# Maturing a Minibinder Against an Iron-Molybdenum Cofactor Biosynthesis Protein, Mutation by Mutation

The target is a dinitrogenase iron-molybdenum cofactor biosynthesis protein from Syntrophomonadaceae, possibly a single domain of it.

Target sequence: MKVAMSVEQDSDNARVDERFGRCRYFAVVDTDTKSVTFVANDASESSGAGVKAARALLKQGIDAVIVGNIGPKAFEVLARAGIPVYGGLTGTIQESLELFIQGKLGKMDMPNN

Starting binder: SAAAGGALDFSDPLVRAALRAVQDLRRALEPLLSEGELRRLMRPINRALAEFMDEHERELERERERQQQ

In silico complex, binder last:
Amino acid sequence: MKVAMSVEQDSDNARVDERFGRCRYFAVVDTDTKSVTFVANDASESSGAGVKAARALLKQGIDAVIVGNIGPKAFEVLARAGIPVYGGLTGTIQESLELFIQGKLGKMDMPNN
Amino acid sequence: SAAAGGALDFSDPLVRAALRAVQDLRRALEPLLSEGELRRLMRPINRALAEFMDEHERELERERERQQQ
């Protein structure tokens, strides 16, 4: 399954970024192989950045997103597409991935920004 | 906050209708498919939704440019 996280850099050691729409990169992690693909967030400086980021992730074929903060428009796009959004993005890619695999992150029913 | 209005994010009835259609399709398929099958089926549909939203935004921008001439 493919899980997206907002991150500060395109590196396996990157710290996560709490800002869903304004991050520089998304890490797309395959939970079965643990492989990581990085996607630049070209819309990070534009208006509607959160919605544009959500659309970009849908094109990547993601199955879930882990966020720090997400606004209502971006959340609605993901929710309507049936993509679960989990809160509690923290630390590094691997730290948040482990929490997700262990079922310790909460699925969000509404935006938190 | 960067948040704007919820279900009417784009102030565009066509975008709202497309989002609703994808949601309704997913709900109709959920009782018929496993979670893995549903994810595989919905991926191209979600990609098409995102591509539609991108193209629609570009068309609105072209309309605004024409109206300013």

Every structure and every binding outcome below is computed, not measured.

## 1. Asn46Phe

So here's the deal with the Asn46Phe variant: it is predicted to bind the target far worse. The starting binder remains the running best.

Position 46 sits on the binder's second helix. There, Asn46 packs against the target's Leu58 and Ala81, and its side chain hydrogen-bonds to the backbone of Ala81. Phenylalanine is larger and cannot make that hydrogen bond, which probably hurts at a spot that uses both contact and polarity. The variant's predicted pose is too uncertain to read new contacts from.

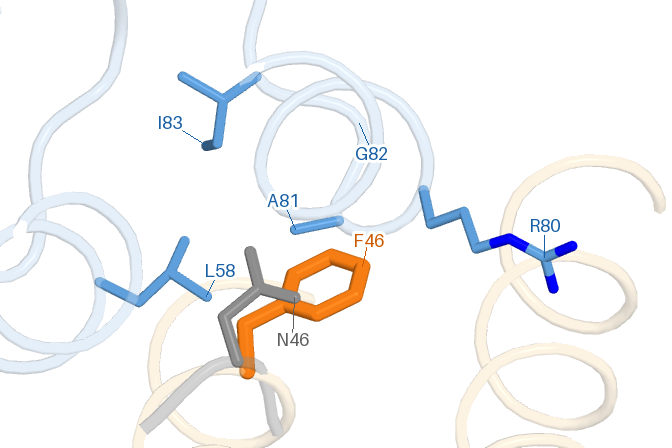
Asn46Phe in close-up, with the old side chain in gray, the new one in orange and the target's Leu58, Arg80, Ala81, Gly82 and Ile83 in blue. Each close-up shows one of several predicted models, with close polar atoms joined by dashes; only those that persist from model to model count as bonds in the text.

## 2. Ser1Asp and Glu57Gln

The Ser1Asp and Glu57Gln variant of the binder is predicted to engage the target far less strongly than the running best does. The running best is unchanged.

Ser1, in the binder's opening loop, has no lasting contact with the target, and neither does Asp1. Glu57, on the second helix, forms a salt bridge with the target's Arg55. Gln57 keeps a hydrogen bond to Arg55 but has no charge to offer. Losing that charge pairing is a likely part of the drop, though the two mutations are not tested apart. Nearby, the binder's Asp54 now packs against Arg55, while Gln23 no longer packs against the target's Arg80.

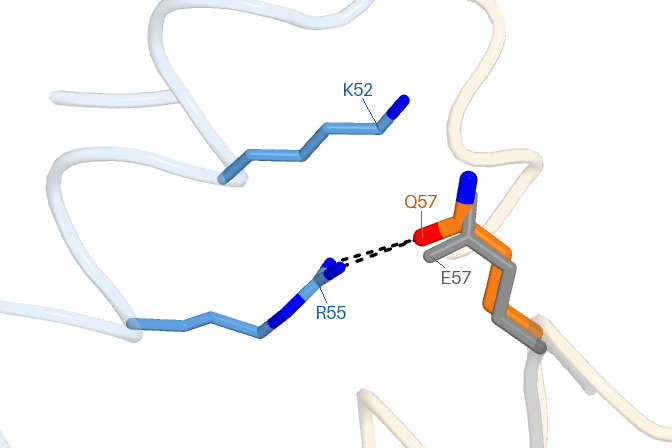
Glu57Gln in close-up, with the target's Lys52 and Arg55.

## 3. Glu51Leu

Binding verdict, Glu51Leu in the binder: predicted steady, about level with the running best, which stays in place.

Glu51 is on the second helix and makes only slight contact with the target's Lys59. Leu51 packs against Lys59 more fully, but it also gives up a negative charge beside a positive one. Those two effects may roughly cancel.

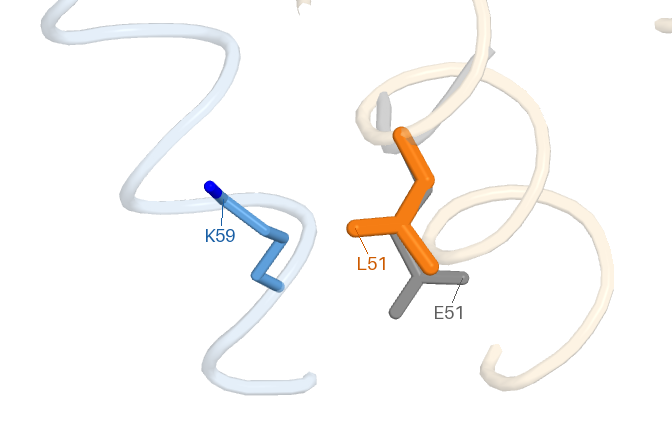
Glu51Leu in close-up, with the target's Lys59.

## 4. Ala3Gly and Arg39Leu

So here's the deal with the Ala3Gly and Arg39Leu variant: it is predicted to bind the target worse. The running best carries on unchanged.

Ala3 lies in the opening loop, away from the target; Gly3 grazes the target's Ser47. Arg39, on the second helix, packs against the target's Asp63, and Leu39 still does. What changes is the character of the contact: a positive side chain beside an acidic residue becomes a greasy one. That may explain the loss, but the loop mutation could also contribute.

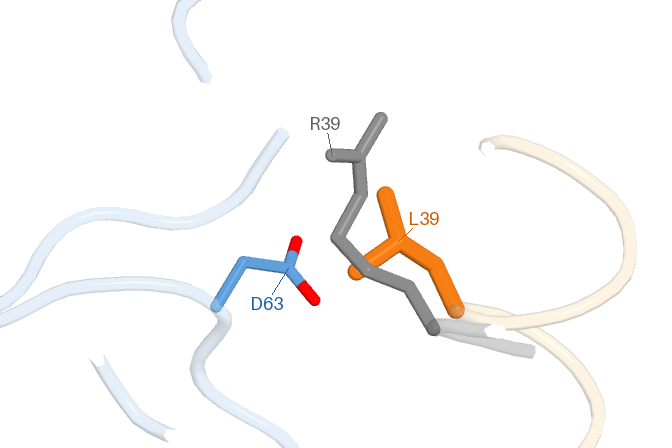
Arg39Leu in close-up, with the target's Asp63.

## 5. Arg26His

The Arg26His variant of the binder is predicted to engage the target more strongly than the running best does. It becomes the new running best.

Position 26 is on the first helix, where Arg26 packs against the target's Gly82. His26 packs against the same glycine. Histidine is smaller and usually carries less positive charge, which may suit a neighborhood that already contains the target's Arg80. In the same model, the binder's Arg20 is no longer listed close to Arg80, a pairing of like charges in the earlier design.

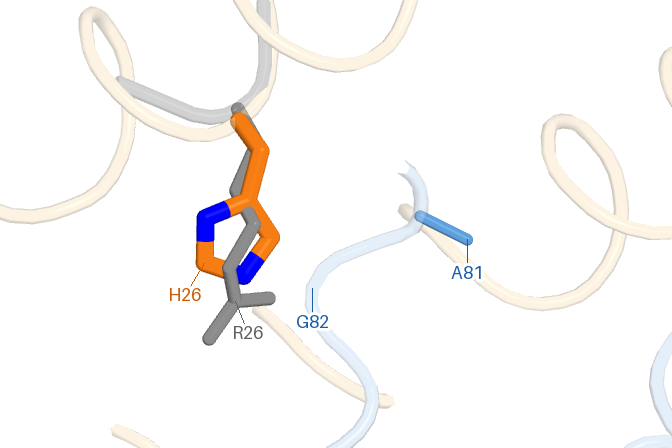
Arg26His in close-up, with the target's Ala81 and Gly82.

## 6. Arg16Ala and Leu41Val

Binding verdict, Arg16Ala and Leu41Val in the binder: predicted improved. Both mutations are carried forward in the new running best.

Arg16 is on the first helix and Leu41 on the second. Neither has a lasting contact with the target, and neither do Ala16 and Val41. The contacts therefore don't explain the gain, and nothing here shows which mutation matters, or whether both do.

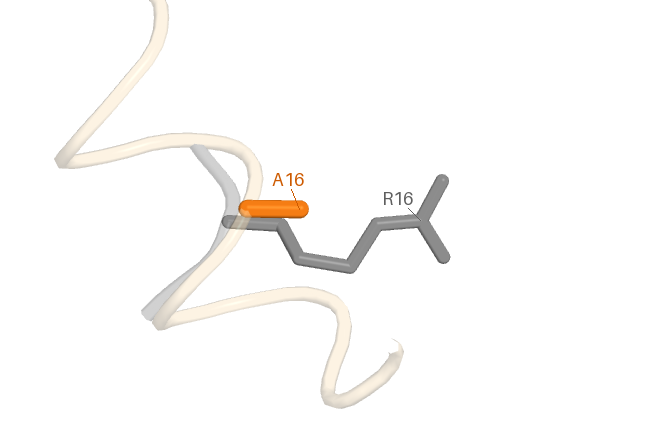
Arg16Ala in close-up; no target residue is close enough to be drawn.

## 7. Gln23Glu

So here's the deal with the Gln23Glu variant: it is predicted to bind the target worse. The running best holds.

Gln23, on the first helix, meets the target's Arg80 in several ways: its side chain packs and hydrogen-bonds there, and the two backbones share a hydrogen bond as well. Glu23 keeps the packing and the backbone link, and swaps the side-chain hydrogen bond for a salt bridge. On paper that looks like a fair trade, yet the prediction goes the other way. The neutral, polar side chain seems to suit this spot better than a charged one.

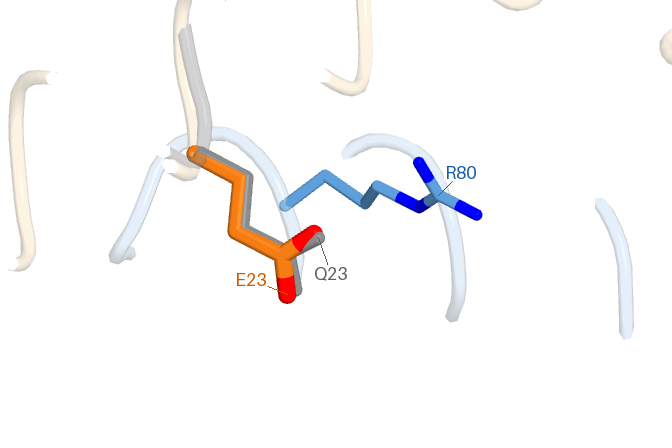
Gln23Glu in close-up, with the target's Arg80.

## 8. Arg43Thr and Ala50Asp

The Arg43Thr and Ala50Asp variant of the binder is predicted to engage the target far less strongly than the running best does. The running best is kept.

Both positions are on the second helix. Arg43 forms a salt bridge with the target's Asp63, packs against Gly61, and hydrogen-bonds through its side chain to Gly61's backbone. Ala50 is a small residue packed among the target's Arg55, Leu58 and Lys59. Threonine is too short and uncharged to replace arginine's role, and aspartate puts a charge where a small nonpolar group sat. Either could be costly, but the pair can't be separated, and the variant's pose is too uncertain to show new contacts.

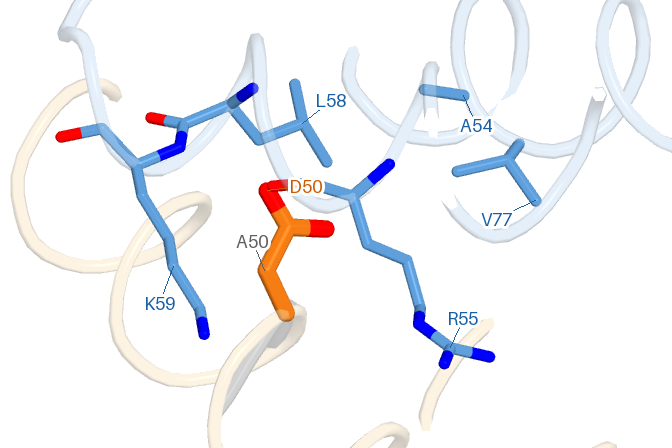
Ala50Asp in close-up, the variant laid onto the earlier design's pose, with the target's Ala54, Arg55, Leu58, Lys59 and Val77.

## 9. Gln23Leu

Binding verdict, Gln23Leu in the binder: predicted much worsened. The running best still stands.

This returns to the first-helix position facing the target's Arg80. Leu23 still packs against Arg80, but both the side-chain hydrogen bond and the backbone-to-backbone one are gone. Elsewhere the binder's Arg39 gains a salt bridge with the target's Asp63, which evidently does not make up for it. Packing alone appears insufficient here; the position seems to need a polar group.

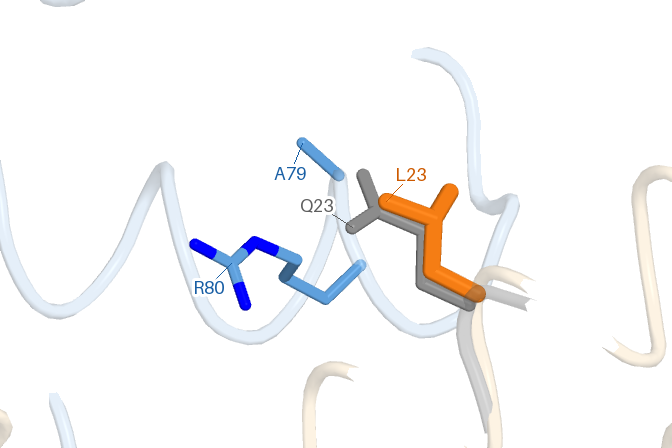
Gln23Leu in close-up, with the target's Ala79 and Arg80.

## 10. Leu19Ile and Glu51His

So here's the deal with the Leu19Ile and Glu51His variant: it is predicted to bind the target far worse. The running best does not change.

Leu19, on the first helix, packs against the target's Arg80, and so does Ile19. On the second helix, Glu51 and His51 both make only slight contact with the target's Lys59. The local contacts thus say little about so large a drop. Farther off, the binder's Phe10 loses its contact with the target's Val51, and Arg47 comes near Lys2, a like charge. Those shifts may play a part, but blame can't be assigned to either mutation.

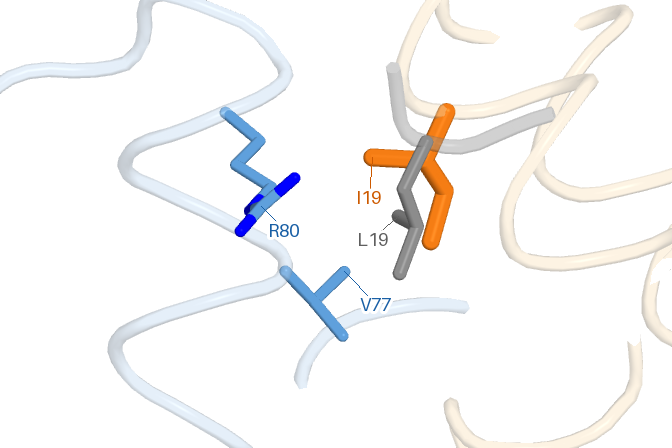
Leu19Ile in close-up, with the target's Val77 and Arg80.

## 11. Gly6Leu

The Gly6Leu variant of the binder is predicted to engage the target about as strongly as the running best does. The running best is retained.

Gly6 is in the opening loop, without a lasting target contact in this model. Leu6 only grazes the target's Lys52. So slight a contact probably adds little.

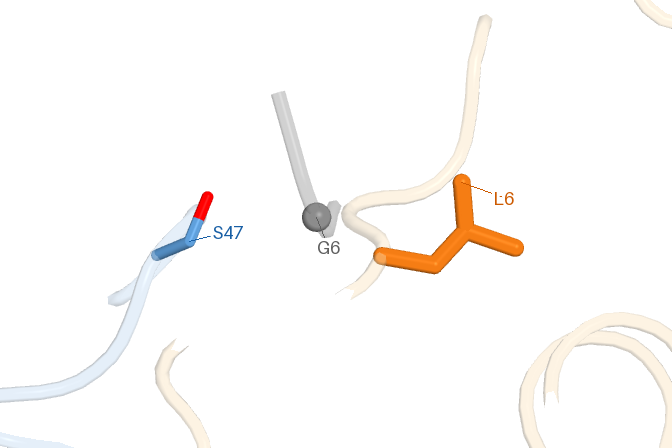
Gly6Leu in close-up, with the target's Ser47.

## 12. Glu57Met

Binding verdict, Glu57Met in the binder: predicted far worse. The running best remains.

In the running best, Glu57 on the second helix forms salt bridges with both Lys52 and Arg55 of the target. Met57 barely reaches Arg55 and has no charge to pair with either. This time the mutation stands alone, so the drop points to the value of a negative charge at this position. The binder's Gln23 also loses its side-chain hydrogen bond to Arg80, some distance away.

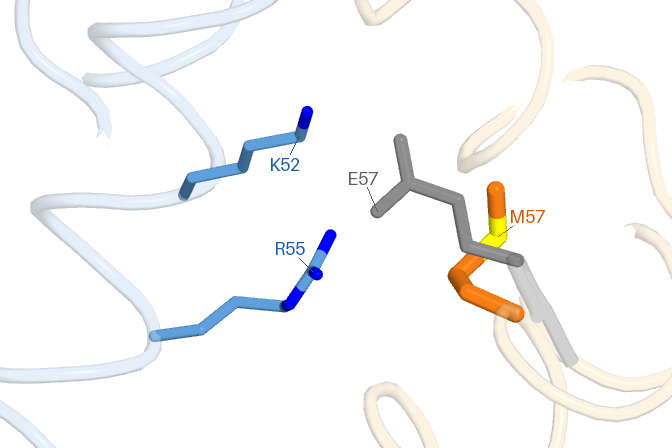
Glu57Met in close-up, with the target's Lys52 and Arg55.

## 13. Leu8Asp and Gln23Glu

So here's the deal with the Leu8Asp and Gln23Glu variant: it is predicted to bind the target worse. The running best is untouched.

Leu8, in the opening loop, lightly touches the target's Arg55 and Lys73; Asp8 lightly touches Val51 and Lys73. At position 23, glutamate again gains a salt bridge with Arg80 and loses the side-chain hydrogen bond, and here the backbone link disappears too. Gln23Glu is also predicted to be worse on its own, so it may account for much of this result. The effect of Leu8Asp stays unclear.

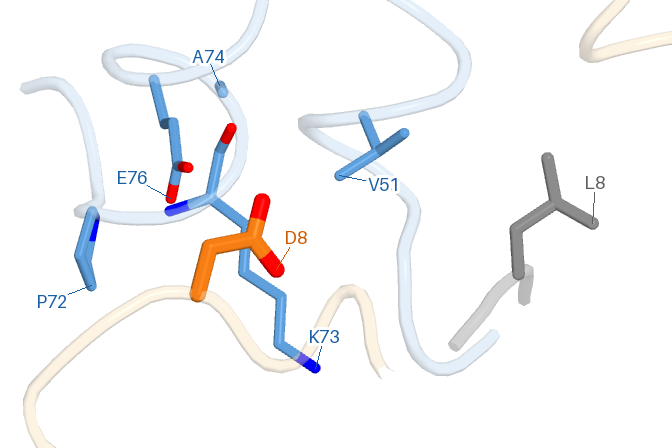
Leu8Asp in close-up, the old binder laid onto the new pose, with the target's Val51, Pro72, Lys73, Ala74 and Glu76.

## 14. Gln23Glu and Arg40Glu

The Gln23Glu and Arg40Glu variant of the binder is predicted to engage the target less strongly than the running best does. The running best is kept.

Arg40, on the second helix, has no lasting target contact, and neither does Glu40. Glu23 behaves as in the previous design: packing and a salt bridge with Arg80, but no hydrogen bonds. The salt bridge again seems a poor substitute for what glutamine offers.

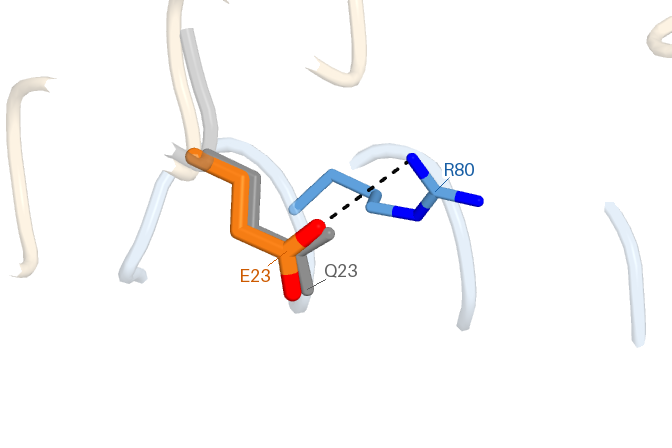
Gln23Glu in close-up, with the target's Arg80.

## 15. Phe10Leu

Binding verdict, Phe10Leu in the binder: predicted improved. This variant becomes the running best.

Phe10, in the opening loop, packs against the target's Val51, Lys73, Glu76 and Val77. Leu10 gives up Val51 and keeps the other three. Leucine is smaller but still hydrophobic, and may fit this patch more comfortably than the bulky aromatic ring.

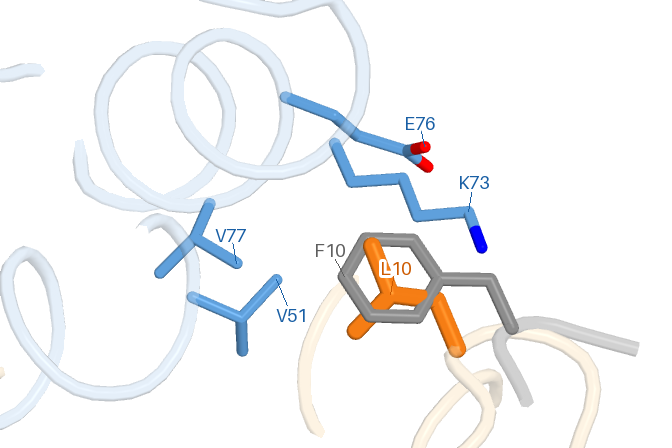
Phe10Leu in close-up, with the target's Val51, Lys73, Glu76 and Val77.

## 16. Gly6Glu and Arg39Asn

So here's the deal with the Gly6Glu and Arg39Asn variant: it is predicted to bind the target about the same. The running best stays as it is.

Gly6 now hydrogen-bonds through its backbone to the target's Lys52; Glu6 loses that and only brushes Ser47. On the second helix, Arg39 and Asn39 both pack against Asp63. Asparagine is shorter and uncharged but still polar, which may make it an acceptable neighbor for an acidic residue.

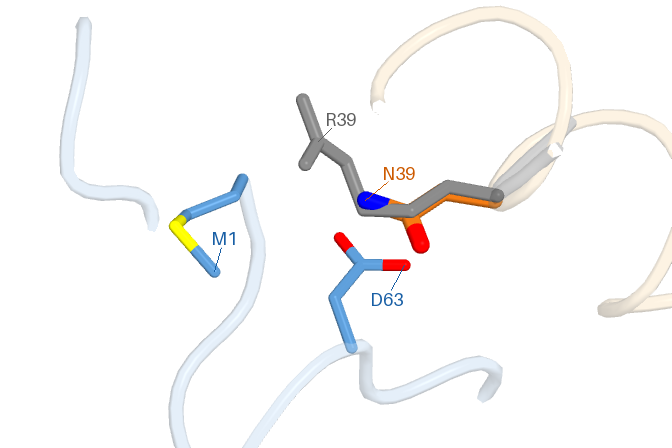
Arg39Asn in close-up, with the target's Met1 and Asp63.

## The final design

The overall best is the design carrying Arg26His, Arg16Ala, Leu41Val and Phe10Leu. It is predicted to bind far better than the starting binder, with a confidently modelled interface.

Final binder: SAAAGGALDLSDPLVAAALRAVQDLHRALEPLLSEGELRRVMRPINRALAEFMDEHERELERERERQQQ

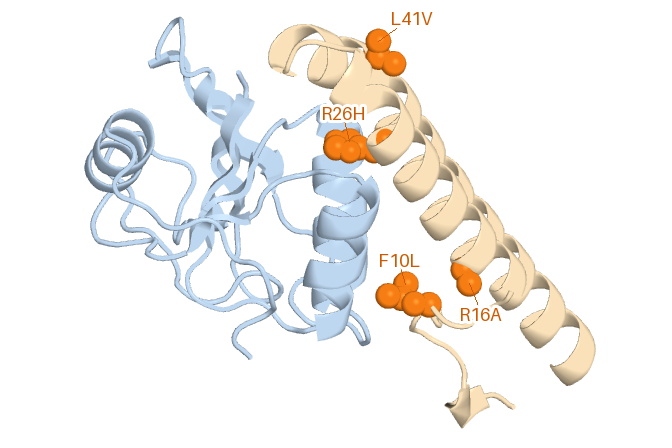
The whole final complex, with the target in pale blue, the binder in pale orange and the side chains that differ from the start as orange spheres.

## What this target wants from a binder

The predictions favor a second helix rich in specific polar contacts. Position 57 wants a negative charge facing the target's Arg55: methionine alone is far worse, and glutamine is too, though alongside another mutation. Position 46 favors asparagine, which is compact and can hydrogen-bond to Ala81's backbone; avoid a bulky aromatic there. Arg43, which pairs with Asp63, and the small Ala50 look worth keeping, but they are only tested together. Arg47 and Asp54 also make polar contacts with the target and are never mutated.

On the first helix, position 23 favors a neutral side chain that can hydrogen-bond to Arg80. Leucine is far worse and glutamate is worse, even with its salt bridge. Position 26, against Gly82, favors histidine over arginine.

In the opening loop, position 10 favors a hydrophobic side chain of moderate size, with leucine ahead of phenylalanine.

Some positions look more forgiving. Position 51 accepts leucine, position 6 accepts leucine, and position 39 seems to accept asparagine, while leucine there comes with a loss that may belong partly to its partner mutation. The gain from Arg16Ala and Leu41Val is a reminder that residues away from the interface can matter in the predictions for reasons the contacts do not show.